Editing a minibinder against a DUF6325 family protein

The target was a DUF6325 family protein from Actinomycetes.

Target sequence: MATTTYCGPIDVLVVSVSDPEHLRAGVGALLDRVTAGLIEILDVELIALGDDGGARRMPMDEVPAGGALAAFAGAETDILAPEDLDAIADALQPGDSALAVVYEERSMAAVVEEWTGAGARLLWSNAVEIDEIARQIEED

Starting binder sequence: MAERKRTYAVAETADGAIVAVIVEVWRIGGRVHYYPEVLTFPDRAAYEAYGIPGPDTDDSPDMRRARRIAKKLAERYAALPR

Folding the sequences together gives this model.
């Protein structure tokens, strides 16, 4: 018989900046959420627009804001493949950098664990698009 | 329009249990959502008897990413203490 373990939804966040130093405070906030157990990081990629117009990966520990990003050196995974990084690069202006983060949202993990530890059974856990709900209501 | 597909990956724990991570991929209004479900089976026989339905076969960027997510999660949860 299988047992179920709670795992939160997986999301991707991509931001672009004209100066990698602008990432510093936000990376600090990201690390705070990881430390608090509110998210788990699955992939972190820092890219710039290359001379050929495609994505160029930037080493996390070699950029100025990378002092803050050094905690993620070696945390690059293959979840975001070259094709994904190239798609991000298509949205960049020359000179811009992008930080892409794939993460598990775990803010509800402790709550679910308390309830399931007490005997509750998780029946449903997924996103609901509010626009879809509103559209359905208006059709009645 | 909502569009739901699924894939999965498995990994074996050090003590021979099987962790299966099923990732449901749900695209709503241009935004993609990944909903994992983590199942642990006491051994391979239990896993095989359960019979997880085969994954959707489309080879879209969303599905390729979902397979990589499922693999990474399966490896992570299989490495956790039980």
């Amino acid at each position: 018989m299988a047992t179920t373990t709670y795992c939160g939804p997986i999301d991707v966040l991509v931001v672009s900046v004209s100066d990698p130093e602008h990432l510093r405070a936000g990376v600090g906030a990201l690390l705070d959420r990881v430390t608090a157990g509110l998210i788990e990081i699955l992939d972190v990629e820092l890219i710039a627009l290359g001379d050929d117009g495609g994505a160029r990966r930037m080493p996390m520990d070699e950029v100025p804001a990378g002092g803050a990003l050094a905690a993620f050196a070696g945390a690059e995974t293959d979840i975001l493949a070259p094709e994904d990084l190239d798609a991000i690069a298509d949205a960049l202006q020359p000179g811009d950098s992008a930080l892409a983060v794939v993460y598990e949202e775990r803010s509800m993990a402790a709550v679910v664990e308390e309830w399931t530890g007490a005997g509750a059974r998780l029946l449903w856990s997924n996103a609901v698009e509010i626009d879809e709900i509103a559209r359905q209501i208006e059709e009645d | 329009m909502a569009e739901r597909k699924r894939t999965y990956a498995v990994a074996e724990t050090a003590d021979g249990a099987i962790v299966a991570v099923i990732v449901e991929v749900w695209r709503i209004g241009g935004r993609v959502h990944y909903y994992p479900e983590v199942l642990t089976f006491p051994d391979r026989a239990a896993y095989e008897a359960y019979g997880i339905p085969g994954p959707d076969t489309d080879d879209s960027p969303d599905m390729r990413r979902a397979r990589r997510i499922a693999k990474k999660l399966a490896e992570r949860y299989a490495a956790l203490p039980r």

Every structure and every effect on binding described here was computed, not measured.

The first mutant combined I69L, K72R and L73R in the binder's second helix, and ranked far worse than the starting design, which remained the reference. Binder Ile69 had rested against target Ile10 and Ile79, Lys72 against target Thr77 and Ile79, and Leu73 against target Cys7, Ile10 and Leu42. The mutant could not be placed reliably on the target. Putting a charged arginine into the hydrophobic site of Leu73 was a plausible cause, though the edits were not separated.

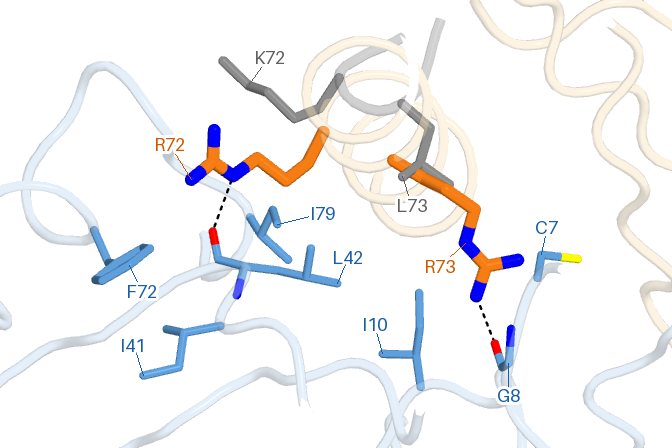
L73R and K72R are shown with old side chains in gray, new ones in orange, and target residues including Cys7, Ile10, Leu42 and Ile79 in blue. Only one of the repeated predictions is pictured each time, with dashes for its possible hydrogen bonds; only those that persist from model to model count as bonds in the text.

R31Q with K72F was predicted to improve binding. Binder position 31, in the third strand, made no consistent contact before or after. Phe72 kept the lysine's contacts with target Thr77 and Ile79 and also reached target Leu42. An aromatic ring probably suited this largely nonpolar patch better than a charged side chain, despite losses nearby that included the salt bridge from binder Arg76 to target Glu104. This mutant became the reference.

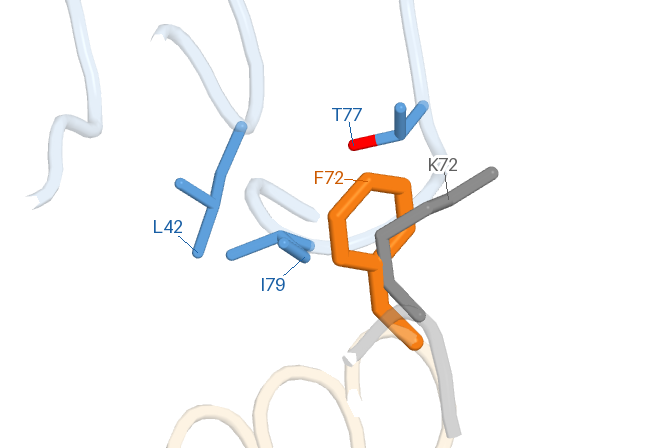
K72F is shown with target Leu42, Thr77 and Ile79.

With A2V, F41Y and R65G, predicted affinity decreased sharply. The binder's loop residue 2 lost a marginal contact with target Glu129, while Tyr41 lay against target Ala2 as the phenylalanine had. Gly65 gave up the salt bridge to target Asp84, and binder Pro36 lost contact with target Gly8. Because glycine also tends to destabilize helices, R65G was the likeliest culprit. None of the edits was kept.

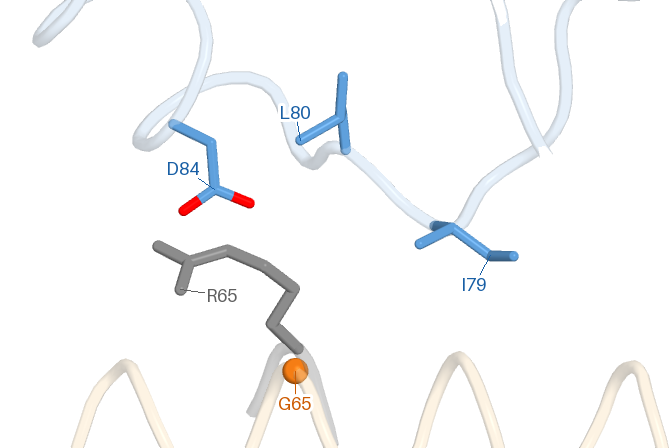
R65G is shown with target Ile79, Leu80 and Asp84.

Pairing A2V with Y8V left the ranking about the same, and the reference stood. This time binder Val2 touched target Glu129, and binder Trp26 gained contact with target Ala127. Position 8, in the first strand, had no regular partner on the target. The result suggested that A2V had not driven the previous decline.

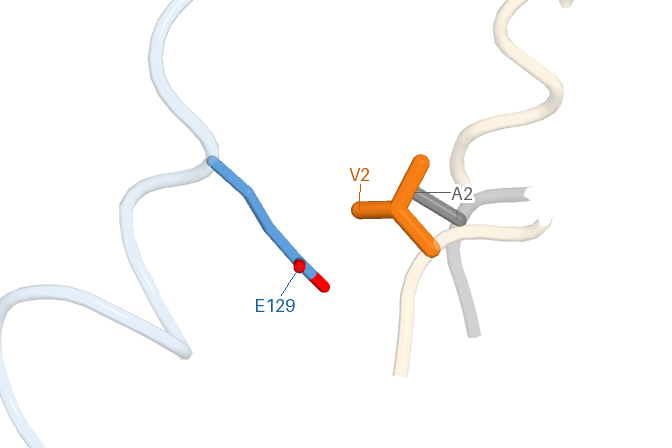
A2V is shown beside target Glu129.

The mutant carrying V10T, I28V and E75R ranked better. Neither binder position 10, in the first strand, nor 75, in the second helix, engaged the target consistently, and Val28 in the second strand only grazed target Glu129. Binder Trp26 gained packing against target Ala127, but that had also happened in the previous mutant without benefit, so the contacts did not explain the gain. All three edits were carried into the new reference.

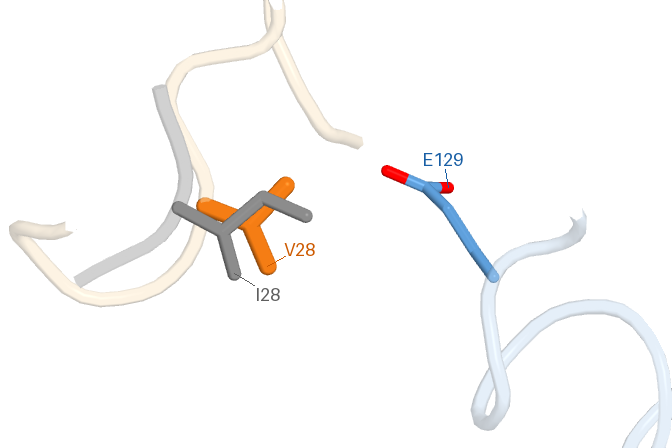
I28V is shown beside target Glu129.

Y34F, Y35W and L73I together were predicted to impair binding severely. In the binder's third strand, Phe34 retained the backbone hydrogen bond and packing with target Ile10. Trp35 kept the tyrosine's contacts with target Pro9 and Ala127, spread onto Tyr6, Gly8 and Asn126, and hydrogen-bonded to the Cys7 backbone. Binder Ile73 added contact with target Ile10. However, binder His33 lost its hydrogen bond to target Asp11, and binder Ala2 parted from target Glu129. No single cause stood out, but broader contact had not meant a better design, and the edits were dropped.

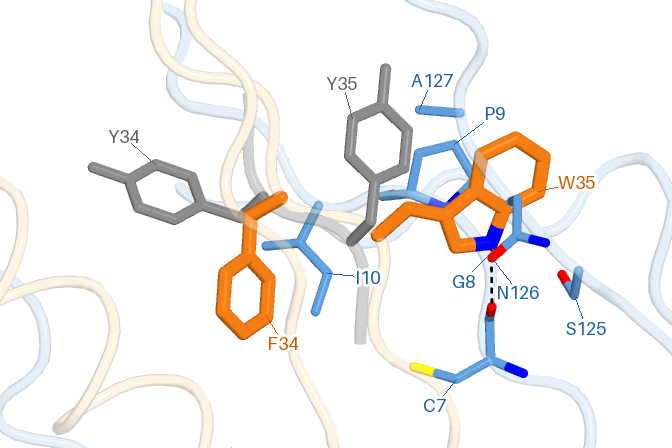
Y35W and Y34F are shown with target residues including Cys7, Pro9, Ile10 and Ala127.

The modelled interface deteriorated greatly with Y34L and R68E, so neither was kept. Binder Leu34 preserved the contacts with target Ile10, although the neighboring His33 again lost its bond to target Asp11. Binder Arg68, in the second helix, had formed salt bridges with target Glu83 and Asp84 and a hydrogen bond to the Ile79 backbone. Glutamate lost these and brought a negative charge close to target Asp78. Reversing the charge beside such an acidic surface probably accounted for much of the decline.

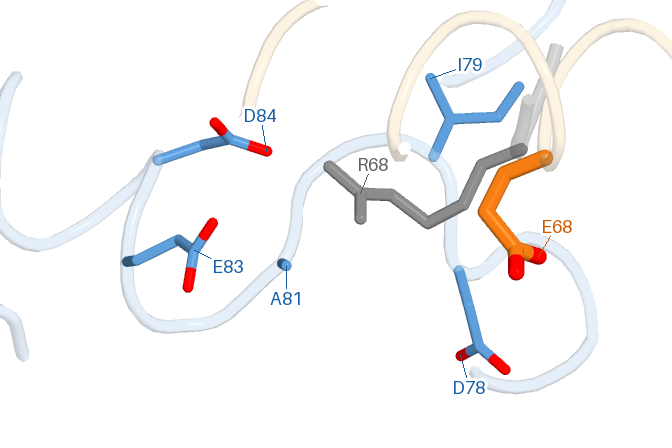
R68E is shown with target Asp78, Ile79, Ala81, Glu83 and Asp84.

P36S with F72I ranked far worse and was set aside. Binder Pro36, in the third strand, had fitted against target Cys7, Gly8 and Ile10, whereas serine reached only Cys7. Binder Ile72 held on to target Ile79 but lost Leu42 and Thr77, perhaps because its shorter, branched side chain could not span the patch as the ring did. Both edits thinned the packing, and this mutant alone could not show which mattered more.

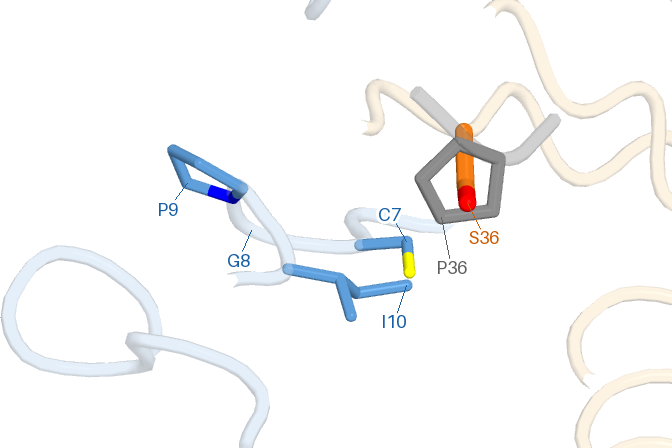
P36S is shown with target Cys7, Gly8, Pro9 and Ile10.

T13A, A66G and R75E left predicted affinity essentially unchanged, and the reference was retained. None of these binder positions, in the first strand and second helix, had a persistent target contact in either form. Since R75E undid an earlier edit at no evident cost, Arg75 was probably not essential to the earlier gain.

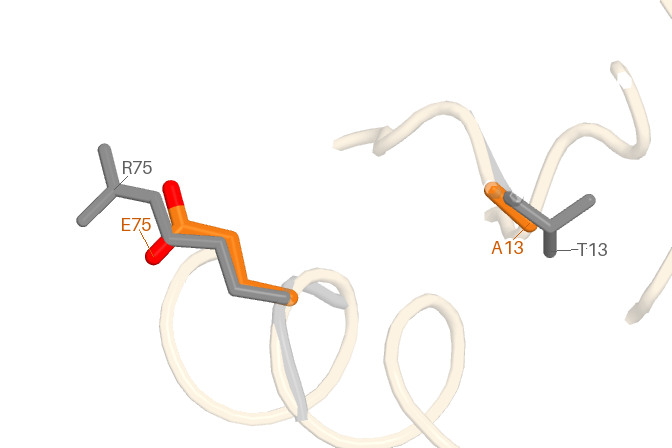
R75E and T13A are shown, with no target residue near enough to be drawn.

With R68F and Y77N, the design was less likely to bind, by the model. Binder Phe68 leaned on target Asp78 and Ile79 but could not reproduce the arginine's salt bridges or hydrogen bond. Farther along the helix, Asn77 only brushed target Thr5, where tyrosine had packed. The binder also shifted, and its Arg64 gained hydrogen bonds to the backbone of target Asp78 and Ile79, which may have been partial compensation. The reference stayed in place.

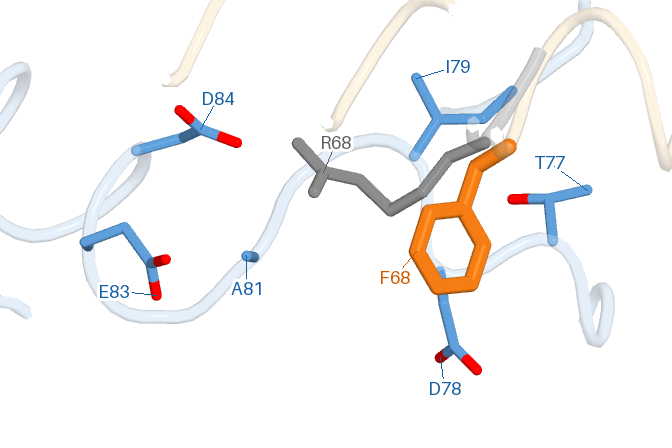
R68F is shown with target residues including Asp78, Ile79, Glu83 and Asp84.

V38S, R68Y and F72L brought a large decrease in predicted affinity and were discarded. In the binder's third strand, Ser38 kept the backbone hydrogen bond to target Thr5 but lost the valine's packing there. Tyr68 replaced the arginine's polar network with packing against target Asp78 alone, and Leu72 touched target Leu42 but no longer Thr77 or Ile79. Each edit removed interactions, so all three may have contributed.

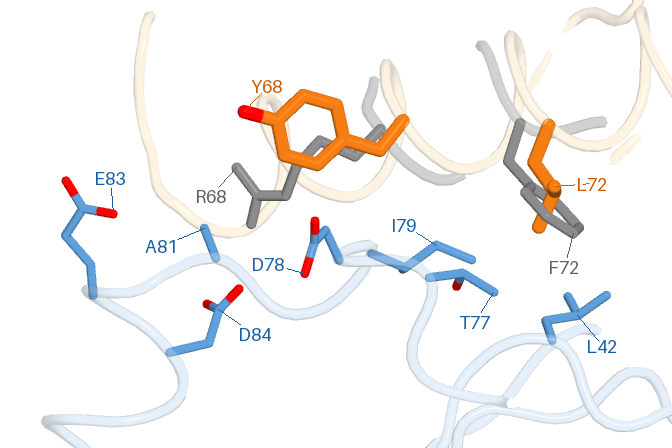
R68Y and F72L are shown with target residues including Leu42, Thr77, Asp78, Ile79 and Asp84.

T40I with P61K was predicted to impair binding. Binder Ile40, in the third strand, maintained the backbone hydrogen bond to target Thr3, and Lys61 in the second helix settled against target Glu83, which proline had scarcely reached. The only loss was the backbone hydrogen bond from binder Ala2 to target Glu129. These contacts offered no clear explanation, and neither edit was adopted.

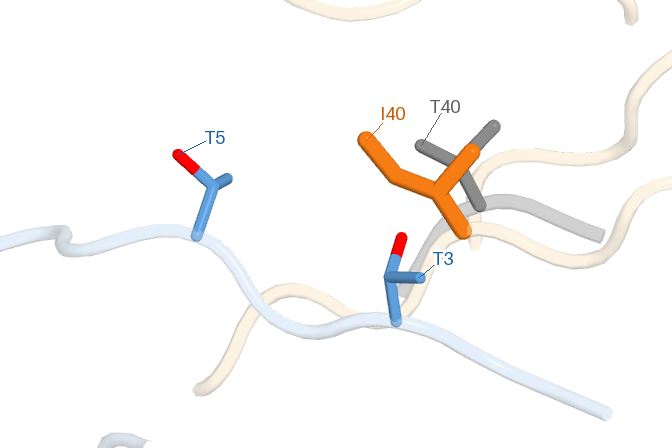
T40I is shown with target Thr3 and Thr5.

The loop edits A2I and T57S made no appreciable difference to the ranking and were not kept. Binder Ile2 lost the alanine's hydrogen bond and packing with target Glu129, while position 57 had no stable contact either way. That link to Glu129 therefore seemed dispensable, making its loss a poor explanation for the declines in other mutants.

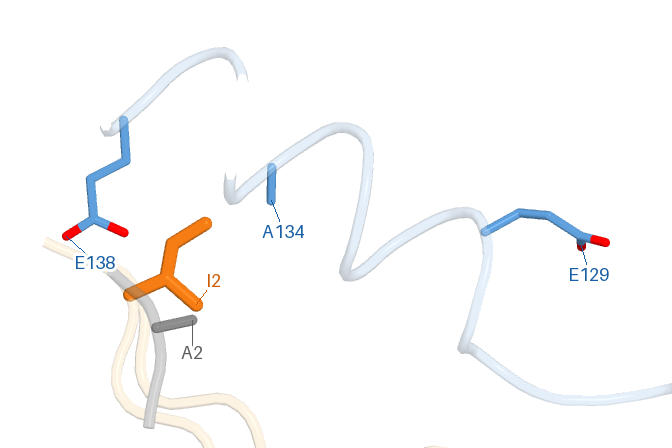
A2I is shown with target Glu129, Ala134 and Glu138.

V28L with V38F ranked far worse, leaving the reference unchanged. Binder Leu28 lost only a faint contact with target Glu129. Phe38 kept the backbone bond and packing with target Thr5 and extended to Cys7, and binder Tyr77 gained a hydrogen bond to Thr5. Meanwhile, binder Pro36 lost target Gly8 and binder Leu73 lost target Cys7. The bulky ring may have crowded the place where the binder's strand and helix met the target.

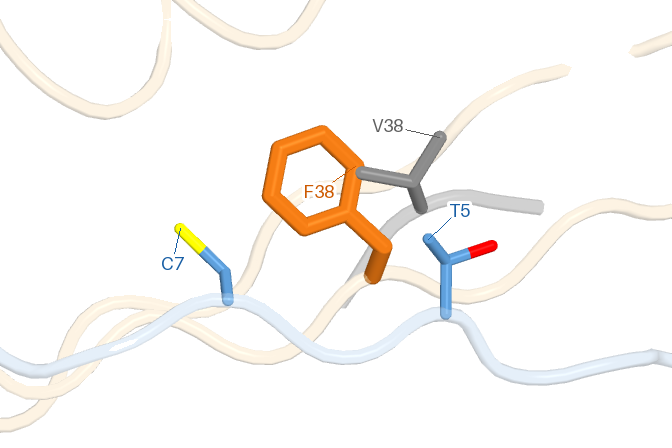
V38F is shown with target Thr5 and Cys7.

V38Y, R65N and R68I made the design far less likely to bind, by the model, and were rejected. No dependable arrangement of the complex emerged, so the new contacts were unknown. The edits removed binder arginines that had paired with target Glu83 and Asp84 and again put a large ring where valine had met target Thr5. Either change could have contributed.

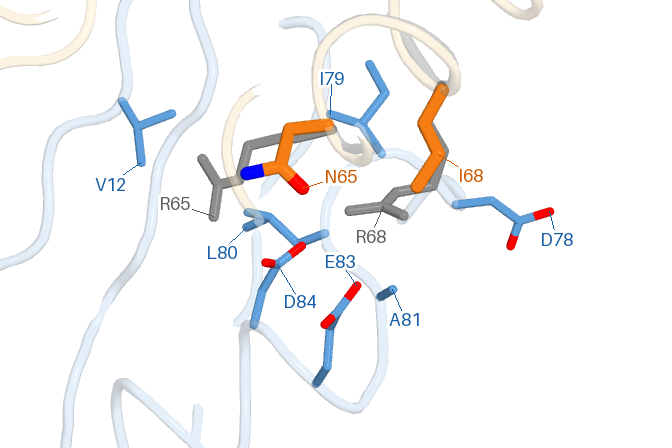
R68I and R65N are shown with the mutant laid onto the reference's pose, near target residues including Asp78, Ile79, Glu83 and Asp84.

With P36A and R65K, predicted affinity held about level, and the reference was kept. Binder Lys65 preserved the salt bridge to target Asp84 and added packing against it and Leu80, suggesting that either positive side chain could serve. Binder Ala36 touched only target Cys7, as serine had. Tolerance of that loss here pointed toward F72I in the earlier P36S mutant, although serine's polarity could also have mattered.

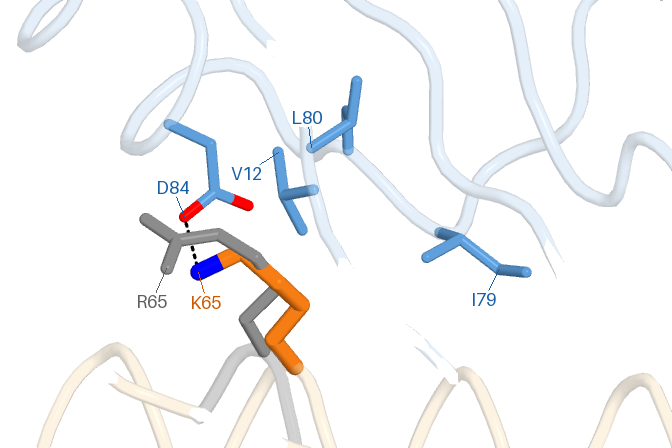
R65K is shown with target Val12, Ile79, Leu80 and Asp84.

The best design overall carried V10T, I28V, R31Q, K72F and E75R. It ranked far better than the starting design, and its interface was predicted with confidence.

Final binder sequence: MAERKRTYATAETADGAIVAVIVEVWRVGGQVHYYPEVLTFPDRAAYEAYGIPGPDTDDSPDMRRARRIAKFLARRYAALPR

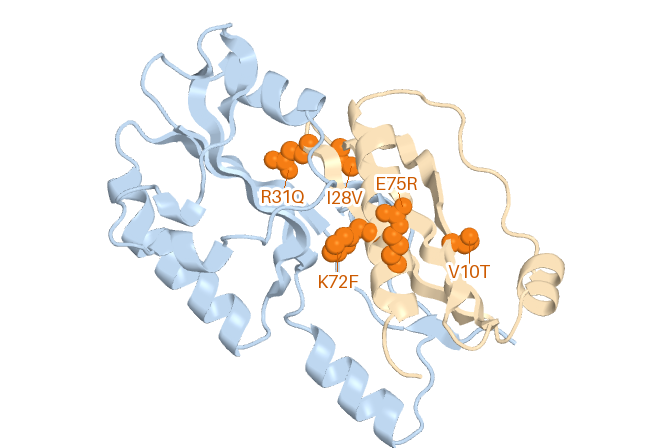
The final complex is shown with the target in pale blue, the binder in pale orange, and side chains that differ from the start as orange spheres.

The predictions favored a binder that paired a strand with the target's N-terminal segment, through backbone hydrogen bonds from binder Tyr34, Val38 and Thr40 to target Ile10, Thr5 and Thr3, respectively. Binder Tyr35 and Pro36 added packing, and His33 bonded to target Asp11. Keeping the backbone bonds was not enough. A compact, nonpolar valine appeared to suit position 38, since mutants with serine or an aromatic ring there ranked far worse. So did those that replaced Tyr34, though all of these carried other edits too.

On the binder's second helix, the predictions favored hydrophobic side chains at 69, 72 and 73, facing target Cys7, Ile10, Leu42 and Ile79. Of the residues modelled in contact at 72, only phenylalanine spanned target Leu42, Thr77 and Ile79. Around this patch they favored positive charge: arginine at 68 for target Glu83, Asp84 and the Ile79 backbone, and arginine or lysine at 65 for Asp84. The unedited binder Arg64 and Arg76 added salt bridges, the former to target Glu83 and the latter to Glu40 and Glu104. As far as combined edits could show, the predictions argued against placing charge at 73, shrinking the ring at 72, adding bulk at 38, or removing or reversing the positive charges at 65 and 68.